A tyrosine in a loop near the target's N terminus offers a binder both a ring to pack against and a partner for hydrogen bonds, beside an otherwise largely helical site. The target is a DNA mimic protein DMP19 C-terminal domain-containing protein from Mycobacteriales.

Target sequence: MSTYDERLLDLGARASEVIDDETNLDGDMHDLVYTTVLAANFEYQVKNGGFEQLIYNAGTERLEQYDDLLSALNAPVALSYYRRAIARCAEDVNDFERFMATYPAEPTRLGVDIMQIGVEYLTGAVPFASEIGDFMDHAEASLPPRKA

Starting minibinder, 69 residues: MFRFKDASEEEKKKYREFQKELAKDFLEFEDKHKDDPDFLSGKQYLKRILAAYPEEEQPESVREAIKKL

Predicted structure:
């Protein structure tokens, strides 16, 4: 839905504090922390400003990281919508470059198209958090609590 | 497709720097959100979308979503 999942936001904050403290992490904790940060940012970016904001902030270098995330978390509905938005971005490199150069100051046809894909996702029946419950259960049990 | 485990050491360094930037930004957002649940809310996004259209052209899905909020 259009509201944030507060459980995922809390997990994102817990993981973000671990990274911010520059704590030395072992392999499993490292992967958990970075996955949680990326998942929380997907939730935040998409609900704050749609796929257009997520894609703009990620840039061309990092778009695959969200694909990898959604695949790894087994979130097929989110992944399907994300891939539709990416496919639209890939249709014309010049349109994508114009979107990246003018967002958010000036709308583009590509920006509107990926906005509409994101709105369809956000108003649909399957929110992101409902697909990643098992991951959130694991993260909740494993991440350090927020600092007082 | 980029995969963290298959990345060079330089790519891993860039990935970690990206994650640190995300974590910093997320904590700033969360700090403001806990004090104001409407701060950068999805409800505000949908309202901005509606405001961008004349009433007769407003997306029906957004109008329906706002009624539920």
């Amino acid at each position: 839905m259009s509201t944030y999942d507060e459980r995922l936001l809390d997990l994102g904050a817990r993981a973000s504090e671990v990274i911010d403290d520059e704590t030395n992490l072992d392999g499993d904790m490292h992967d958990l922390v970075y996955t949680t940060v990326l998942a929380a940012n997907f939730e935040y970016q998409v609900k704050n400003g749609g796929f257009e904001q997520l894609i703009y902030n990620a840039g061309t270098e990092r778009l695959e990281q969200y694909d990898d995330l959604l695949s790894a978390l087994n979130a097929p509905v989110a992944l399907s919508y994300y891939r539709r938005a990416i496919a639209r971005c890939a249709e014309d490199v010049n349109d994508f470059e114009r979107f990246m150069a003018t967002y958010p100051a000036e709308p583009t046809r590509l920006g509107v198209d990926i906005m509409q894909i994101g709105v369809e996702y956000l108003t649909g029946a399957v929110p992101f958090a409902s697909e990643i419950g098992d991951f959130m259960d694991h993260a909740e049990a494993s991440l350090p609590p927020r600092k007082a | 497709m980029f995969r963290f485990k298959d990345a060079s050491e330089e790519e891993k360094k860039k990935y970690r720097e990206f994650q640190k930037e995300l974590a910093k930004d997320f904590l700033e957002f969360e700090d403001k959100h806990k004090d104001d649940p409407d701060f950068l809310s999805g409800k505000q996004y949908l309202k901005r979308i509606l405001a961008a259209y004349p009433e007769e052209e407003q997306p029906e899905s957004v109008r329906e979503a706002i009624k539920k909020l």

Every structure and every change in binding described here is computed, not measured.

At the start, the binder's first helix lays F26 against target L9, G12, A13, A40 and Y44, while its third helix sets Y45 against target N48, G49, G50, E52 and L122. Each design is built on, and compared with, the best one so far, called the template. Substitutions are always in the binder.

The first design combines F26V and Y45S, and is predicted to be severely damaging. No reliable pose emerges, but valine is probably too short to cover the patch under F26. Serine likewise gives up the ring of Y45 and is unlikely to reach its hydrogen-bond partner, target E52. Either loss could be responsible, and neither substitution is kept.

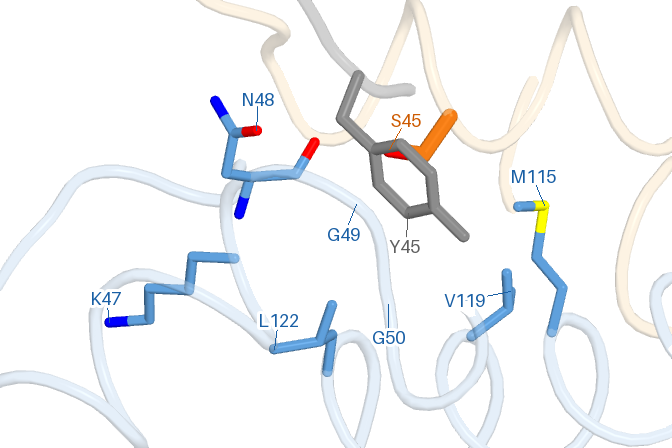
Y45S is shown with the old side chain in gray, the new one in orange, and target residues including N48, G49, G50 and L122 in blue. Here and below, any dashes link polar atoms that lie close in one sampled model; the text counts only contacts that most of the models share.

L22T is expected to give a weaker binder and is set aside. In the template, this first-helix leucine rests on target N41. The variant's placement is uncertain, but threonine is shorter, more polar and branched at the beta carbon, so it may suit both the contact and the helix less well.

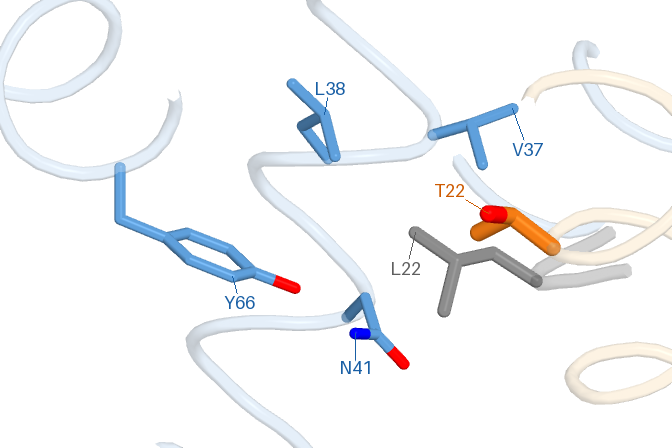
L22T is shown beside target V37, L38 and N41.

Together, F29R and G42P are predicted to destabilize the complex, so the template stands. Binder F29 lies against target Y4, L9 and Y44, and the loop residue G42 makes a backbone hydrogen bond with target S2. Without a dependable model, one can only infer that arginine brings charge into a hydrophobic cluster, or that proline distorts the loop.

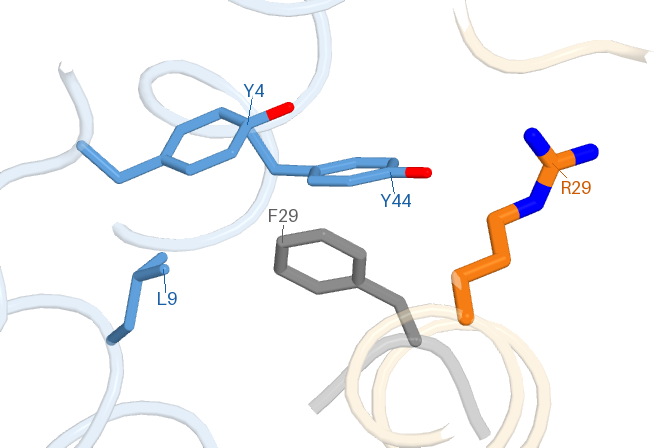
F29R appears with target Y4, L9 and Y44.

A design carrying F26M and E30N is expected to be a much weaker binder and is dropped. Methionine replaces a flat, broadly packed ring with a flexible chain, and asparagine removes the charge behind the salt bridge from binder E30 to target R146. Both are plausible costs, though the new contacts cannot be assigned.

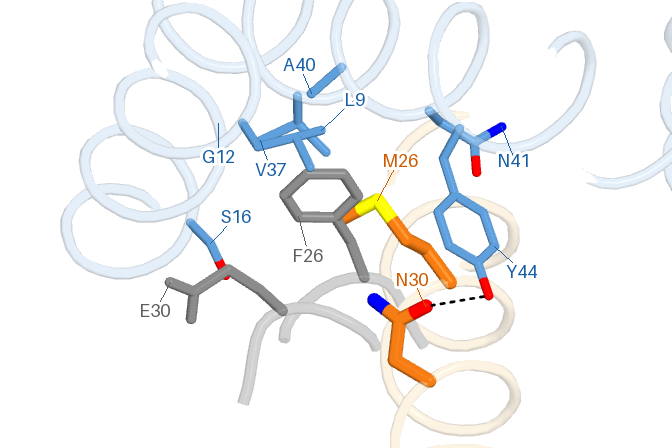
F26M and E30N are shown in a view that includes target L9, G12, A40 and Y44.

F26Y with A65I is predicted to be highly damaging, and neither is retained. The binding geometry is unresolved. Tyrosine keeps the ring, but its hydroxyl may fit poorly in the patch around target G12 and A40. Isoleucine, in the fourth helix, may instead crowd target T123, which the alanine touches.

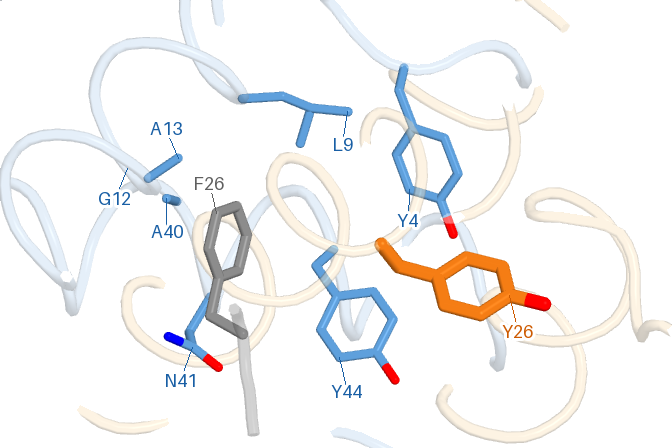
F26Y, laid onto the template's pose, is shown among target L9, G12, A13, A40 and Y44.

A52V is predicted to be strongly advantageous, and this design becomes the template. The third-helix alanine has no steady partner, whereas valine reaches target P107, whose nonpolar ring suits a small hydrophobic side chain. Nearby, binder Y53 gains a hydrogen bond to target E52 and contact with target G111, and binder E57 forms a salt bridge with target R109. These gains appear to outweigh the contacts lost from binder H33 and A65 to target L9 and T123, respectively.

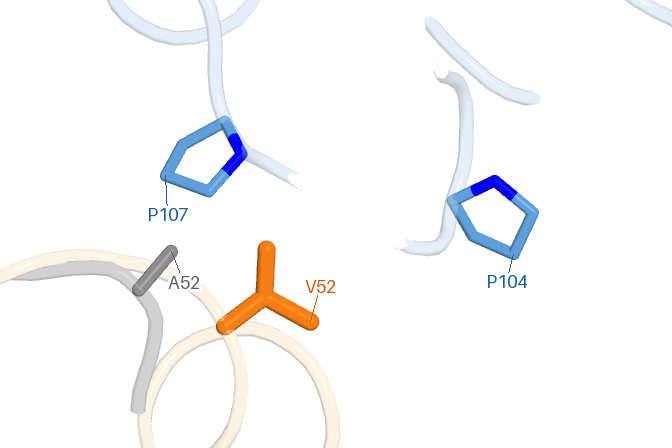
A52V is shown near target P104 and P107, with the old binder laid onto the new pose.

The pair D25M and E30Y is predicted to stabilize the complex, and both join the template. Binder D25 has no lasting contact, and methionine only grazes target N41, Y44 and Q45. Tyrosine at position 30 gives up the salt bridge to target R146 but covers target L9, D10 and A13, extending the first helix's aromatic face. Binder D31 takes over the salt bridge, so the added packing seems to come without sacrificing the charge pair.

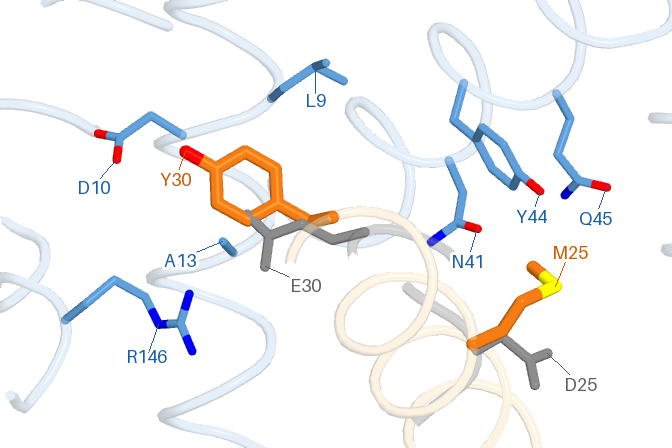
E30Y and D25M appear with target L9, D10, A13, N41, Y44, Q45 and R146.

Y30E, which restores the glutamate, is expected to make a far weaker binder, so tyrosine stays. The variant cannot be placed with confidence, but glutamate would cover target L9 and A13 poorly and bring a like charge toward target D10. Since binder M25 is still present, the comparison points to tyrosine as the main source of the preceding gain.

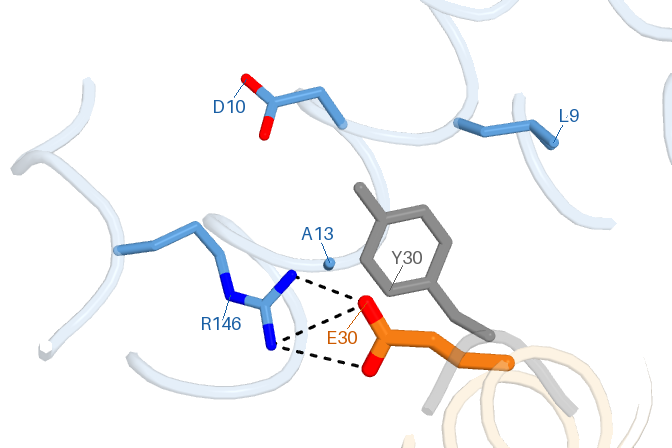
Y30E is shown with target L9, D10, A13 and R146.

Combining F18I with Y30E is predicted to destabilize the complex greatly, and the template is unchanged. In the template, first-helix F18 contacts target L38, R62 and Q65; where isoleucine would sit is unclear. Y30E alone already carries a large predicted penalty, so this design says little about position 18.

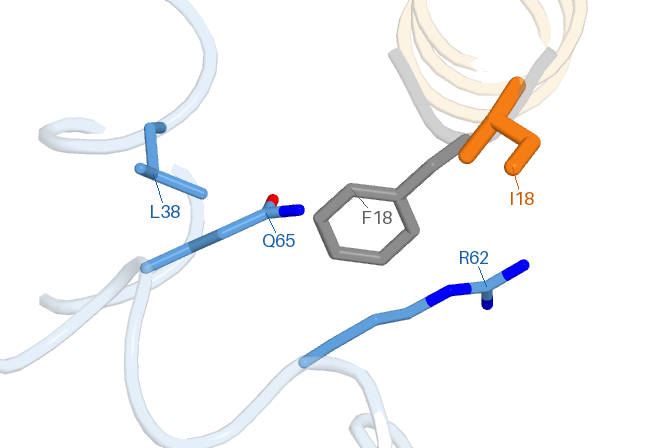
F18I, laid onto the template's pose, is shown beside target L38, R62 and Q65.

A23F and Q44Y are jointly predicted to be very damaging and are discarded. Binder A23 sits against target S16 and I19, where the helices may approach too closely to admit a ring. Binder Q44, in the third helix, touches target N48, and tyrosine could be awkward there too. No trustworthy structure is available to separate these explanations.

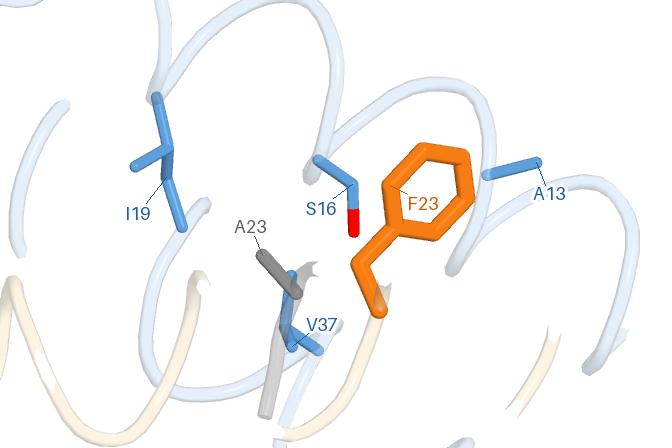
A23F appears with target A13, S16, I19 and V37.

With D31E and V62I, the design is expected to be a stronger binder and becomes the template. Each side chain grows by one carbon and keeps its partner: E31 pairs with target R146, and fourth-helix I62 rests on target V119. Better reach or fuller packing may help, but these unchanged pairings do not show which matters. Elsewhere, binder S41 gains backbone hydrogen bonds to target S2 and T3, while binder F18 loses some packing.

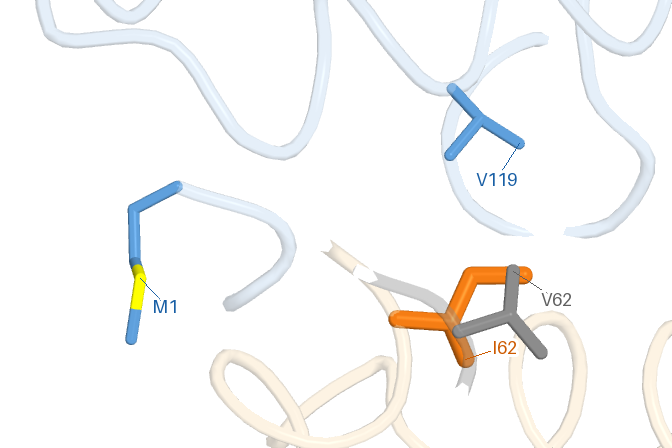
V62I is shown beside target M1 and V119.

Y53L plus L69F is predicted to destabilize the complex markedly and is not carried forward. Binder Y53, in the loop after the third helix, lies on target V112 and M115, a hydrophobic surface that leucine may cover less fully. The binder's terminal L69 only brushes target M1, S2 and T3, though a ring might crowd them. With the pose in doubt, neither substitution can be singled out.

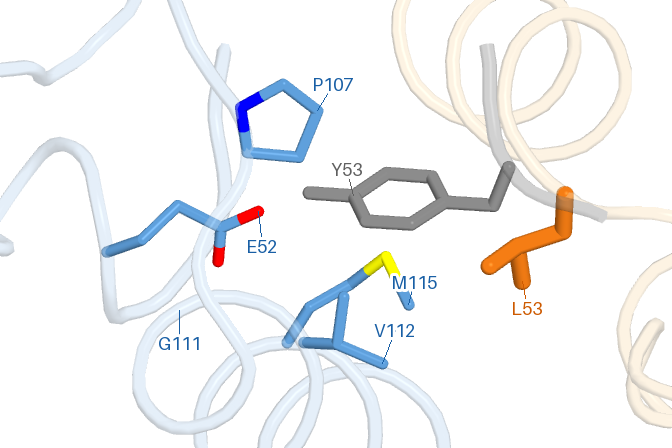
Y53L is shown among target E52, P107, G111, V112 and M115.

On its own, F4S is predicted to be severely damaging, so phenylalanine remains. In the binder's opening loop, F4 leans on target H30, whereas serine finds no stable contact. Binder M1 also loses target Y34, and binder F29 loses target L9. Despite a few gains elsewhere, this suggests that the ring helps seat this end of the binder.

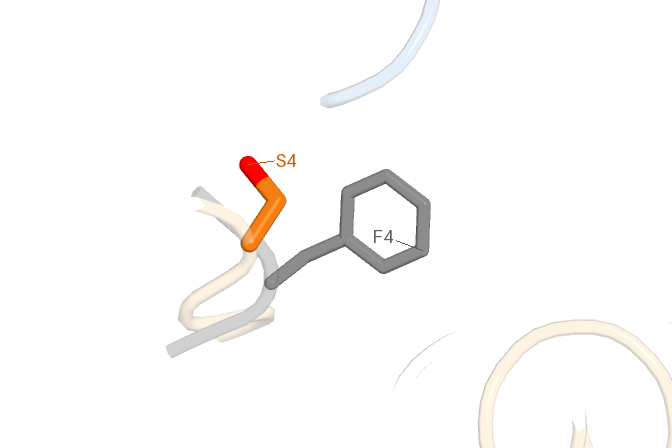
F4S is shown with the old binder laid onto the new pose and no target residue close enough to draw.

A much weaker binder is expected from F18L, which is not kept. In the current template, F18 packs against target Y34 and R62, but leucine holds no steady contact, and binder M1 and S61 lose their packing on target Y34 and T123, respectively. Hydrophobicity alone seems insufficient: a broad, flat ring probably fits better against tyrosine and arginine.

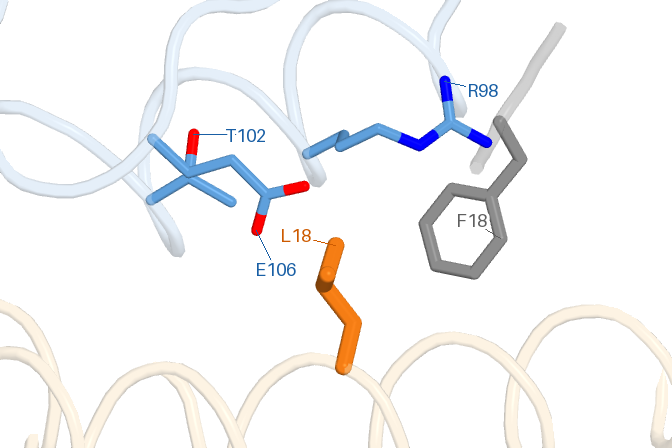
F18L is shown with target R98, T102 and E106, with the old binder laid onto the new pose.

F39W together with G42A is predicted to be highly damaging, leaving the template as it is. Second-helix F39 touches target Y4, and G42 skims target S2, T3 and Y4. The variant has no convincing pose. Tryptophan may be too large, or the loop may need a backbone shape that glycine adopts more easily than alanine.

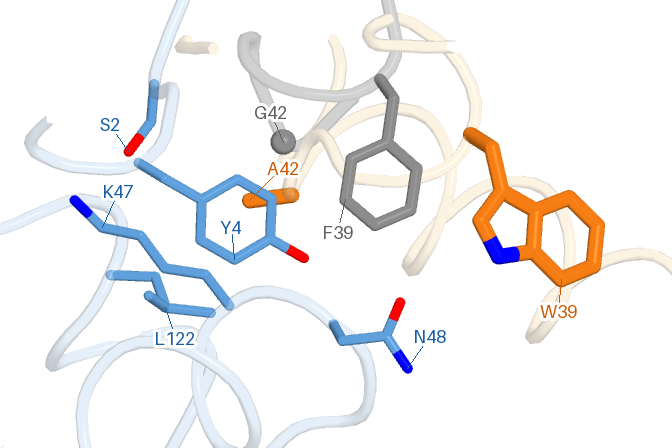
G42A and F39W appear with target S2, Y4, K47, N48 and L122.

The design with L40F and G42M is predicted to destabilize the complex substantially and is set aside. Binder L40 packs against target Y4 and E6 and shares a backbone-to-backbone hydrogen bond with that tyrosine. Phenylalanine retains a hydrogen bond and packing there but trades target E6 for N48, while methionine reaches target T3 and L122. These contacts do not readily explain the result, although binder M1 and Y15 both lose target Y34, hinting at a shift across the interface.

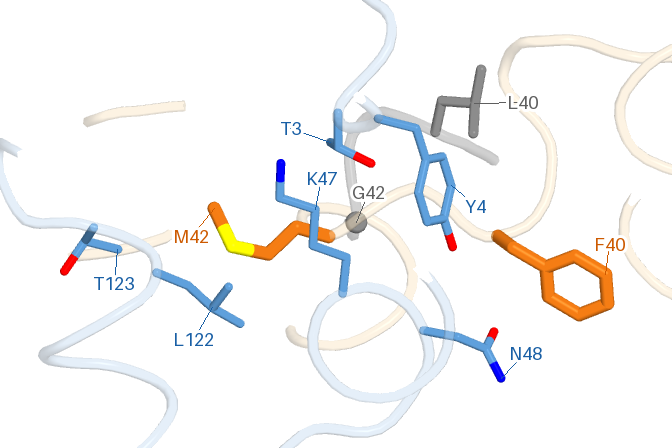
L40F and G42M are shown near target T3, Y4, N48 and L122, with the old binder laid onto the new pose.

L22V is expected to yield a far weaker binder, so leucine is retained. Leucine now rests on target V37, whereas valine contacts target L38 and N41; binder M1 and F29 also lose target Y34 and Y4, respectively. Valine is nonpolar, so polarity alone cannot account for both this result and L22T. The short, beta-branched shape that valine shares with threonine is a likelier cause.

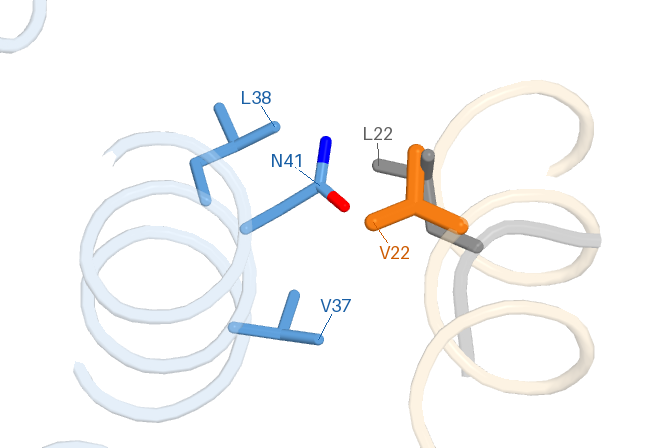
L22V appears beside target V37, L38 and N41.

Y15A paired with L40F is predicted to be very damaging, and neither is adopted. Alanine removes a first-helix ring that packs against target Y34, and phenylalanine may disturb the fit at target Y4 and E6, though the new arrangement is uncertain. Both designs containing L40F fare poorly, but neither tests it alone.

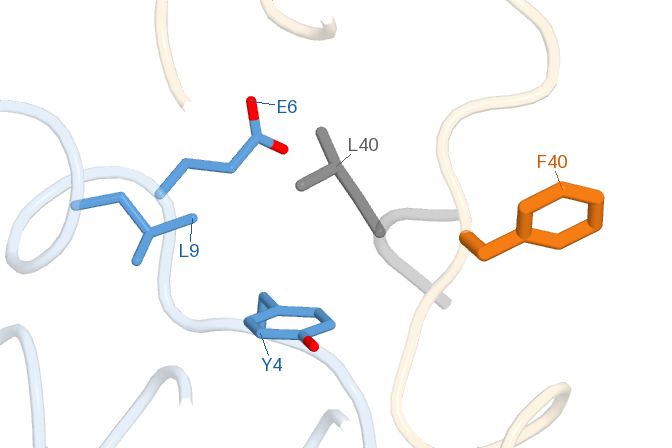
L40F, laid onto the template's pose, is shown with target Y4, E6 and L9.

The best design overall carries D25M, E30Y, D31E, A52V and V62I. Its interface is modelled with confidence, and it is expected to be a much stronger binder than the start.

Final sequence: MFRFKDASEEEKKKYREFQKELAKMFLEFYEKHKDDPDFLSGKQYLKRILAVYPEEEQPESIREAIKKL

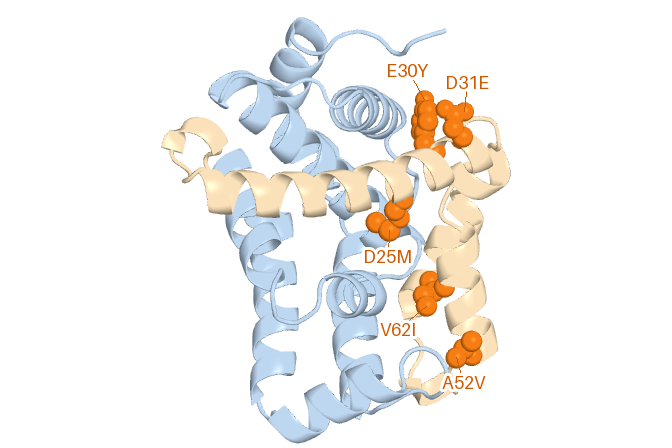
The whole final complex is shown with the target in pale blue, the binder in pale orange, and side chains that differ from the start as orange spheres.

The predictions favor a binder that presents an aromatic face to this target. Single substitutions give the clearest support to binder F4 against target H30, F18 against target Y34 and R62, and Y30 over target L9, D10 and A13. They also favor leucine at binder position 22, by target V37, and valine at 52, within reach of target P107.

Evidence from paired substitutions is less specific. It supports keeping binder F26, F29, Y45 and Y53 as they are, with small residues at 23 and 42, L40 beside target Y4, an acid at 31 facing target R146, and an aliphatic side chain at 62 on target V119. The predictions argue against trimming the interface rings, beta branching at 22, glutamate at 30 and, more tentatively, added bulk where the binder meets target S16, I19 or the loop around target Y4.